Mutational analysis of an antibody Fv against a Pseudonocardia DUF4440 protein

The surface covered by the antibody Fv, on a DUF4440 domain-containing protein from an unclassified Pseudonocardia, combined hydrophobic strand residues, part of a helix, an acidic patch and several proline-containing loops. All structures and binding outcomes described here were computed, with no experimental measurements behind them.

Target sequence: MVMNPTLADPSPGAALIHALAGADRDAARGLLAPDLVFRALLPPLVVELDDRERVLDLLAGWFPPGGVEELEEVGSGTVLDRHRVSYRVRWHDAAGDRFVFEQQAYYDVGDAGITWMHLLCTGHRSLPEKGER

Starting Fv: VH: QVQLQQSGADLVRPGASVKLSCTASGFFYWENFIHWVKQRPEQGLEWIGRINLDYGRTKYAPKFQDKATLTADTSSNTAYLQLSSLTSEDTAVYYCGRPYYDNSWGQGTTLTVSS VL: DIVMTQSQKLMSTSVGDRVSITCKASQIVRSKLAWYQQKPGQSPKPLIYLGFLRLTGVPDRFTGSGSGTDFTLTINNVQSDDLADYFCLQDFSIPLTFGAGTKLELK

Predicted structure:
Amino acid sequence: MVMNPTLADPSPGAALIHALAGADRDAARGLLAPDLVFRALLPPLVVELDDRERVLDLLAGWFPPGGVEELEEVGSGTVLDRHRVSYRVRWHDAAGDRFVFEQQAYYDVGDAGITWMHLLCTGHRSLPEKGER
Amino acid sequence: QVQLQQSGADLVRPGASVKLSCTASGFFYWENFIHWVKQRPEQGLEWIGRINLDYGRTKYAPKFQDKATLTADTSSNTAYLQLSSLTSEDTAVYYCGRPYYDNSWGQGTTLTVSS
Amino acid sequence: DIVMTQSQKLMSTSVGDRVSITCKASQIVRSKLAWYQQKPGQSPKPLIYLGFLRLTGVPDRFTGSGSGTDFTLTINNVQSDDLADYFCLQDFSIPLTFGAGTKLELK
């Protein structure tokens, strides 16, 4: 598979998303500062966390092991002095139902990893089975 | 904010079939599953299955595979639960719902199966 | 099927108390666990999902904790309006399964 050139030398945000998509919690943990400040806007609620393990629980909950079909990095870069990453994930659950979601995140990086992150999530949308219109 | 309106209470005889309805209104921001759940006092809550309103795909709990049939009318955003070969064990309150993020539940439909 | 066990069927408490209701999964559910409240004649009302996240409008005296197989719903400073049945639900695998519930009542 040919990788996106931005993924061949990934930013900390892109590396985090690849680690989560690969179910590599240890790699994902290493990219987050232990006491990062985290906020997410999810369809049902706003989440604020300052515990790396709770952030990992939240993020990993959207990436079932072995179910990711496609990870697409939609964009990355900076806005002023903030890093950003956006991505779209197509996945299936154990029952074979398929879904897609998209997230965007702004983040800061310090010596211990990502120290600040604000994330927006579209929620999950159902997809047809492969081969259906 | 999705709202779910269920059909009214029903009294039916053993051996018959019944079709319960659940109509969704409002705006869906994520996947369009409607789940069905059976509740009896001594048996608690039992998941019957789910149906995707956009594609009609269904999944059933094994216990209900031969009892329940889930269908949908996508033009009216209505899900249906058909129960066949009714017995007294089918007397229960039936809920349609979206048990996780959306948190929409219908008001419940009481089904009584009696001679 | 994943069995969800709530070992306490009934708990008696007083207003102002702290109560902990437990739920144990027969296998790891990776925090795909929700807590529901249900009062007589009413539809289930969700409180917590992913084991720890409160839904909008749920008072902060309700907290969820645990992971893997062992989960706890804690109600601090119990109010009379909190008297209800409480049950867990796993959405890690089909079929979705519920705990049998814990009824919280006043002494």
């Amino acid at each position: 598979m040919v990788m996106n050139p931005t993924l061949a030398d990934p930013s900390p945000g892109a590396a985090l998303i690849h680690a989560l998509a690969g179910a590599d919690r240890d790699a994902a943990r290493g990219l987050l500062a232990p006491d990062l400040v985290f906020r997410a806007l999810l369809p049902p609620l706003v989440v604020e966390l300052d515990d790396r393990e709770r952030v990992l629980d939240l993020l990993a909950g959207w990436f079932p092991p072995g179910g990711v079909e496609e990870l697409e990095e939609v964009g990355s870069g900076t806005v002023l002095d903030r890093h950003r990453v956006s991505y779209r994930v197509r996945w299936h659950d154990a029952a074979g139902d398929r879904f897609v979601f998209e997230q965007q995140a702004y983040y800061d990086v310090g010596d211990a990893g990502i120290t600040w992150m604000h994330l927006l999530c579209t929620g999950h949308r159902s997809l047809p089975e492969k081969g259906e219109r | 904010q999705v709202q779910l309106q269920q059909s009214g209470a029903d009294l039916v005889r053993p051996g018959a079939s019944v079709k319960l309805s659940c109509t969704a209104s409002g705006f869906f921001y994520w996947e369009n599953f409607i789940h069905w759940v059976k509740q009896r006092p001594e048996q608690g809550l039992e998941w019957i299955g789910r149906i995707n309103l956009d594609y009609g795909r269904t999944k059933y709990a094994p216990k209900f595979q031969d009892k329940a049939t889930l269908t949908a009318d996508t033009s009216s955003n209505t899900a249906y639960l058909q129960l066949s070969s009714l017995t007294s064990e089918d007397t229960a309150v039936y809920y349609c719902g979206r048990p996780y993020y959306d948190n929409s539940w219908g008001q419940g439909t009481t089904l009584t199966v009696s001679s | 099927d994943i069995v969800m066990t709530q070992s306490q069927k009934l708990m008696s408490t007083s207003v102002g108390d702290r109560v902990s209701i437990t739920c144990k999964a027969s296998q790891i559910v990776r925090s795909k666990l929700a807590w529901y409240q249900q009062k007589p004649g009413q539809s289930p009302k969700p409180l917590i999902y992913l084991g720890f996240l409160r839904l909008t409008g749920v008072p902060d005296r309700f907290t969820g904790s645990g992971s893997g197989t062992d989960f706890t719903l804690t109600i601090n400073n119990v109010q009379s309006d909190d008297l209800a049945d409480y049950f867990c639900l796993q959405d890690f695998s089909i079929p979705l399964t519920f705990g049998a519930g814990t009824k919280l009542e006043l002494k």

Residues were numbered sequentially along each chain, rather than by an antibody convention. The prefixes H: and L: denote the binder's heavy and light chains, and unprefixed residues belong to the target. Each design was built from and compared with the best one so far, termed the reference.

(1) The mutation L:p.Phe52Val shortened a CDR-L2 side chain that had rested against Arg54 in the target helix. What it produced was far weaker predicted binding, and it was discarded. The complex could not be modelled with confidence, so the valine's contacts were unknown. A small branched residue probably could not replace the broad face that an aromatic ring offers an arginine.

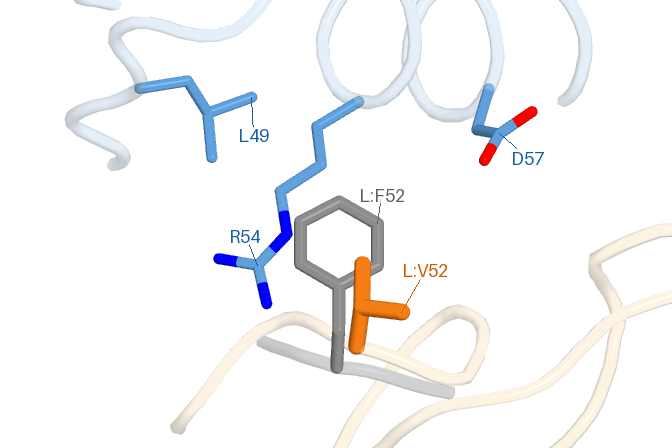
The L:p.Phe52Val site, with the old side chain in gray, the new one in orange, and target Leu49, Arg54 and Asp57 in blue. The close-ups each come from a single predicted structure, whose polar contacts are dashed; the text follows the consensus of the predictions, so the two can differ.

(2) In the same loop, L:p.Arg54His replaced an arginine that had no persistent contact with the target. For this mutation, the computed binding verdict was neutral, and the reference stood. The histidine only grazed Leu45, suggesting a peripheral position where the positive charge mattered little.

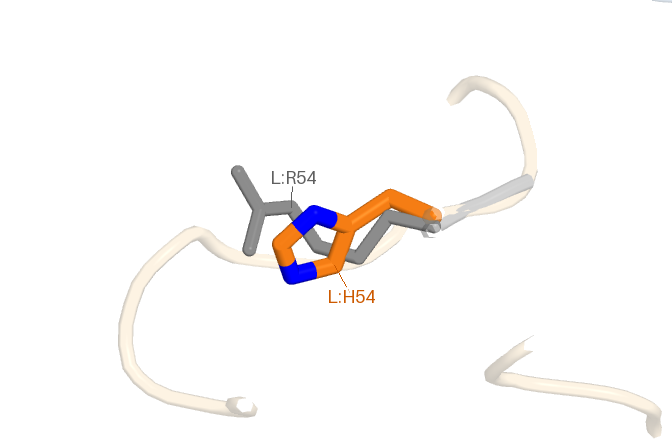
The L:p.Arg54His site, with no target residue near enough to draw.

(3) In CDR-H3, H:p.Tyr100Lys exchanged a tyrosine lacking stable target contacts for a flexible, positively charged residue. Our model suggested that this enhanced recognition of the target, and the design became the reference. The lysine likewise made no lasting contact, but H:Glu31 traded its backbone-to-backbone hydrogen bond with His124 for packing and a different hydrogen bond to that residue. The benefit may therefore have been indirect, through an adjustment of CDR-H1.

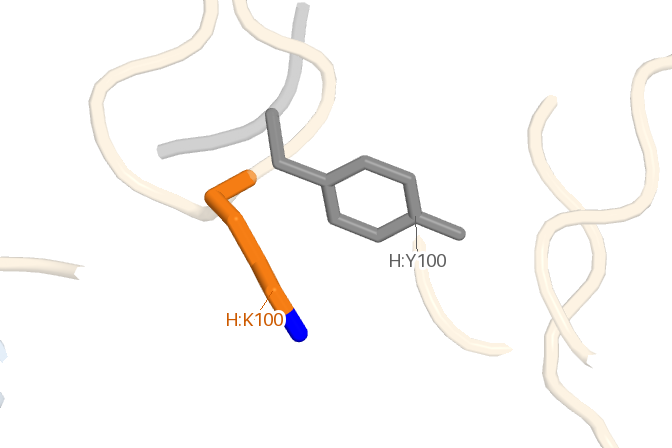
The H:p.Tyr100Lys site, with no target residue within drawing range.

(4) The pair H:p.Tyr29Phe/H:p.Asn52Gly altered CDR-H1 and CDR-H2. The tyrosine had lain against Pro43 and shared a backbone hydrogen bond with His124, while the asparagine had hydrogen-bonded to Ser126. As a result of these mutations, predicted affinity decreased, and neither was kept. H:Phe29 still met Pro43 but bonded through its backbone to Arg125, H:Glu31 regained its backbone bond with His124, and H:Gly52 made no stable contact. Losing the Ser126 bond and loosening the loop with glycine were plausible causes, although the mutations were not tested separately.

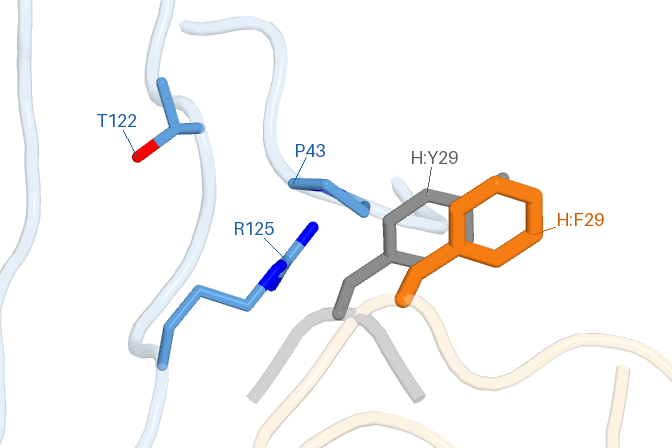
The H:p.Tyr29Phe site with target Pro43, Thr122 and Arg125.

(5) Within CDR-H1, H:p.Glu31Ala/H:p.Phe33Asn replaced two residues that had touched Phe99. The glutamate had also packed against and hydrogen-bonded to His124, and the phenylalanine had contacted Asp97. What the pair produced in the model was much weaker binding, so the reference was retained. No reliable arrangement of the complex emerged. Shrinking both side chains probably stripped away the packing around Phe99, though the share of each remained unknown.

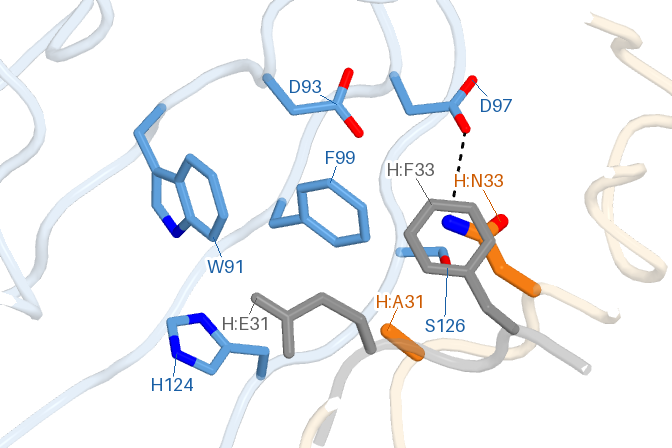
The H:p.Glu31Ala/H:p.Phe33Asn sites with target residues including Asp97, Phe99 and His124.

(6) With H:p.Phe33Tyr/L:p.Leu55Ala, the ring lying against Asp97 and Phe99 acquired a hydroxyl, and a CDR-L2 leucine that brushed Leu45 was truncated. The predicted verdict on binding was neutral, and the pair was not adopted. H:Tyr33 preserved the packing and added a hydrogen bond to Asp97, while L:Ala55 still skimmed Leu45. Any gain may have been offset by the loss of hydrogen bonds from H:Lys59 to Ala95 and H:Tyr101 to Trp62, and of contact between L:Arg30 and Pro65.

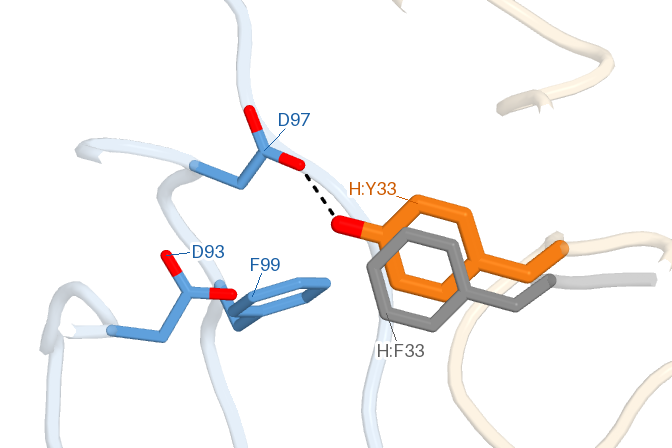
The H:p.Phe33Tyr site with target Asp93, Asp97 and Phe99.

(7) The next design carried H:p.Trp30Gln/L:p.Leu53Tyr. The CDR-H1 tryptophan had nestled against Leu42, Cys121, Gly123 and His124 and hydrogen-bonded to the Pro43 backbone, and the CDR-L2 leucine had touched Val47. Our model suggested that the pair severely hindered recognition, and it was set aside. H:Gln30 kept the hydrogen bond but none of the packing. L:Tyr53 contacted Val46 and Val47 and bonded to the Val46 backbone, while H:Glu31 reverted to backbone bonding with His124. Loss of the large indole surface seemed the likeliest cause, although a penalty from the tyrosine could not be excluded.

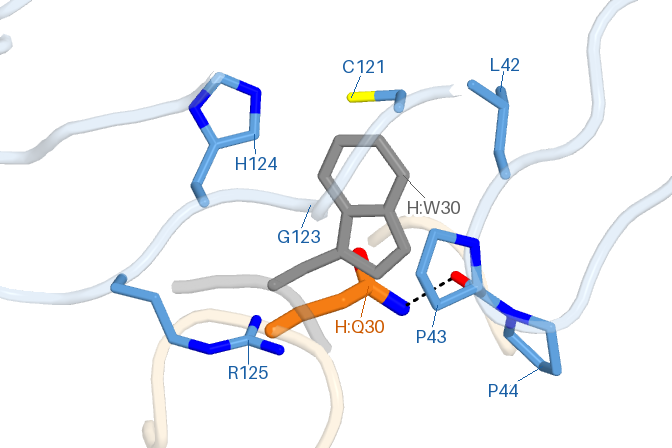
The H:p.Trp30Gln site with target residues including Leu42, Pro43, Cys121, Gly123 and His124.

(8) The mutation H:p.Pro99Ile removed a CDR-H3 proline that had no sustained contact with the target. As a result, modelled affinity increased, and the mutation was carried forward. The isoleucine did not engage the target either, so contacts did not explain the gain. Release of proline's backbone constraint may have let the loop settle more favorably.

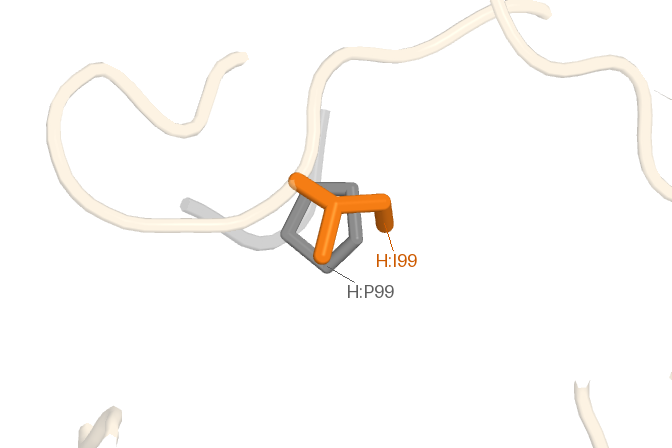
The H:p.Pro99Ile site, with no target residue close enough to show.

(9) In H:p.Phe28Asp/H:p.Asp102Met, the original CDR-H1 phenylalanine had bonded through its backbone to Arg125, and the CDR-H3 aspartate had just reached Pro44. What these mutations produced was essentially unaltered predicted binding, and the reference stayed. H:Met102 settled against Pro43 and Pro44, H:Asp28 had no stable contact, and H:Phe27 now lay against Arg125. The added packing and the lost bond may have balanced, or both may have mattered little.

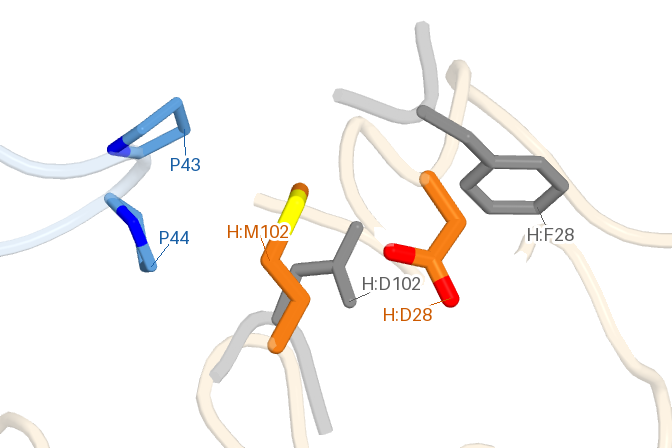
The H:p.Phe28Asp/H:p.Asp102Met sites with target Pro43 and Pro44.

(10) Two conservative mutations, L:p.Lys32Arg/L:p.Leu53Ile, affected a CDR-L1 lysine hydrogen-bonded to the Gly61 backbone and the leucine now touching Leu45 and Val47. Taking them together, the computed binding verdict was favorable, and both entered the reference. L:Arg32 maintained the bond, and L:Ile53 contacted only Val47. Elsewhere, H:Tyr29 reached Pro44 and H:Tyr55 bonded to the Ser126 backbone, while H:Tyr101 lost its bond to Trp62. These heavy-chain shifts suggested a subtle reseating of the Fv.

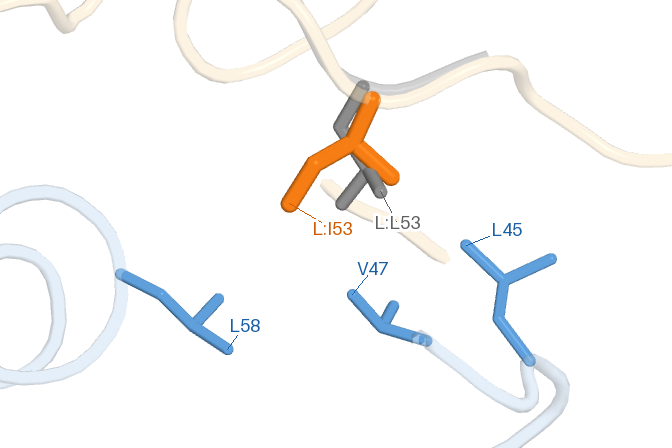
The L:p.Leu53Ile site with target Leu45, Val47 and Leu58.

(11) The mutation L:p.Arg32Thr put a short polar residue in place of the arginine bonded to Gly61. Our model suggested that it did not appreciably affect recognition, and arginine was retained. Threonine made no persistent contact, implying that the Gly61 bond was dispensable in this background.

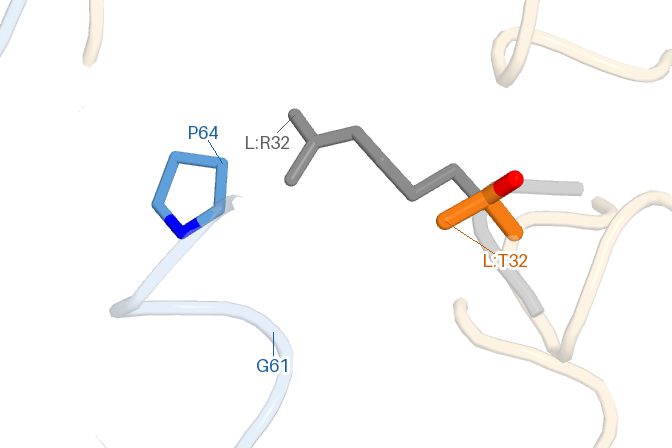
The L:p.Arg32Thr site with target Gly61 and Pro64.

(12) In CDR-H1, H:p.Phe28Leu replaced a ring that, in this reference, only brushed Arg125. Following the mutation, predicted affinity held, and the reference was unchanged. Leucine made the same glancing contact, so an aromatic side chain appeared unnecessary here.

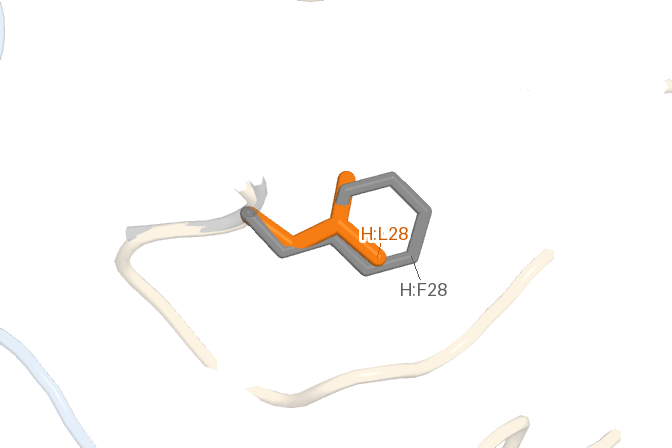
The H:p.Phe28Leu site, with no target residue near enough to include.

(13) The pair H:p.Asp54Gln/L:p.Ser31Val changed a CDR-H2 aspartate without stable target contacts and a CDR-L1 serine that grazed Asp57. What it produced was tighter predicted binding, and this design became the reference. L:Val31 packed against Asp57, whereas H:Gln54 remained unengaged. L:Arg32 gained contact with Pro64, L:Leu50 met Gly61 and H:Asn32 bonded to Ser126, although H:Phe33 left Phe99 and H:Tyr55 lost its Ser126 bond. A closer fit along the helix may have helped, as may removing a negative charge from a binder facing an acidic target.

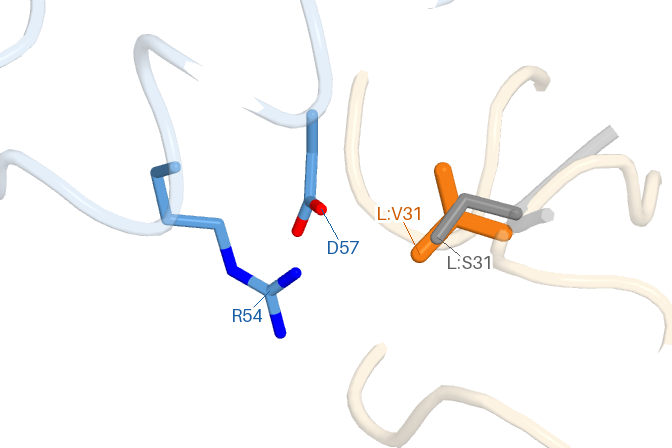
The L:p.Ser31Val site with target Arg54 and Asp57.

(14) With L:p.Arg32Lys/L:p.Ile53Leu, the residues replaced were the arginine contacting Gly61 and Pro64 and the isoleucine resting on Val47. As a result, computed affinity decreased, and this return to the starting residues was rejected. L:Leu53 touched Leu45 and Val47, but L:Lys32 made no lasting contact. Despite some added heavy-chain packing, H:Tyr29 left Pro44, and hydrogen bonds from the H:Asn32 backbone to Ser126 and from H:Lys59 to Ala95 disappeared. Since threonine had been tolerated in place of L:Arg32, L:Ile53 may have been the more important residue, but no design isolated it.

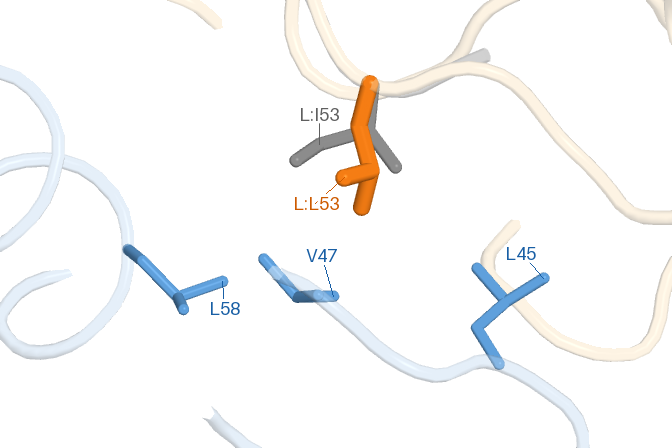
The L:p.Ile53Leu site with target Leu45, Val47 and Leu58.

(15) In CDR-H2, H:p.Lys59Ile replaced a lysine that lay against Ala95 and hydrogen-bonded to its backbone. Here the modelled binding verdict was neutral, and the mutation was not kept. Isoleucine preserved the packing without the bond, while H:Trp30 gained contact with Leu42 and H:Arg57 packed against Asp97. Nonpolar contact therefore seemed sufficient at this position.

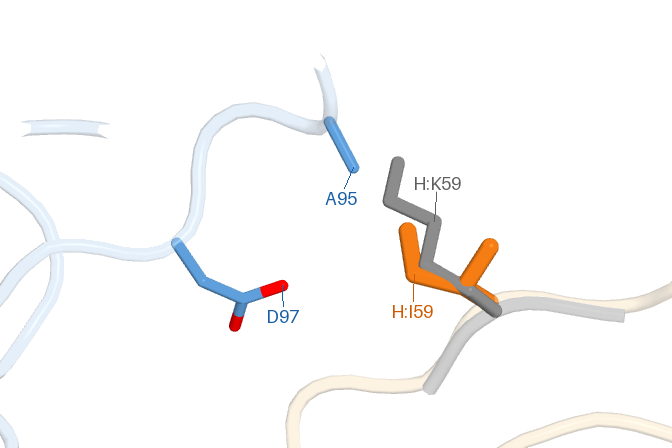
The H:p.Lys59Ile site with target Ala95 and Asp97.

Design 13 was the best overall, carrying H:p.Asp54Gln/H:p.Pro99Ile/H:p.Tyr100Lys and L:p.Ser31Val/L:p.Lys32Arg/L:p.Leu53Ile. It was predicted to bind far better than the starting Fv, and its interface was modelled with confidence.

Final Fv: VH: QVQLQQSGADLVRPGASVKLSCTASGFFYWENFIHWVKQRPEQGLEWIGRINLQYGRTKYAPKFQDKATLTADTSSNTAYLQLSSLTSEDTAVYYCGRIKYDNSWGQGTTLTVSS VL: DIVMTQSQKLMSTSVGDRVSITCKASQIVRVRLAWYQQKPGQSPKPLIYLGFIRLTGVPDRFTGSGSGTDFTLTINNVQSDDLADYFCLQDFSIPLTFGAGTKLELK

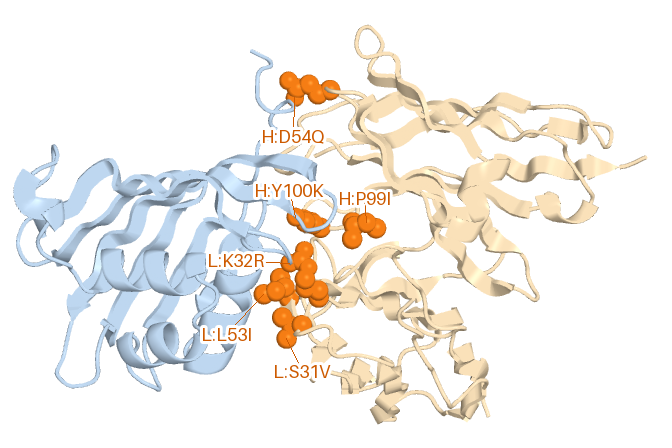
The whole final complex, with the target in pale blue, the binder in pale orange and side chains that differ from the start as orange spheres.

Overall, the predictions favored a binder that held CDR-H1 against the target's Pro43 and His124 loops, with a large aromatic at H:Trp30, a hydrogen-bonding side chain at H:Glu31, and phenylalanine or tyrosine at H:33 beside Asp97. In CDR-H2, the best design placed polar H:Asn52 at Ser126 and H:Tyr55 along Ser126 to Pro128, and met the acidic patch with salt bridges from H:Arg50 and H:Arg57. The last three residues were never mutated, so their importance was inferred from contacts alone.

On the light chain, the predictions favored aromatic L:Phe52 against Arg54 and, as parts of paired mutations, branched hydrophobic residues at L:31 and L:53 facing Asp57 and Val47. They also preferred H:Ile99 and H:Lys100 in CDR-H3, although neither steadily touched the target. Positions H:28, H:59, L:32 and L:54 each tolerated a single mutation, and new hydrogen bonds did not reliably bring a gain. The changes to avoid, according to the predictions, were those that cut L:Phe52, H:Trp30 or H:Phe33 down to smaller, nonaromatic residues: each of the largest losses involved one of these rings, although only L:Phe52 was tested alone.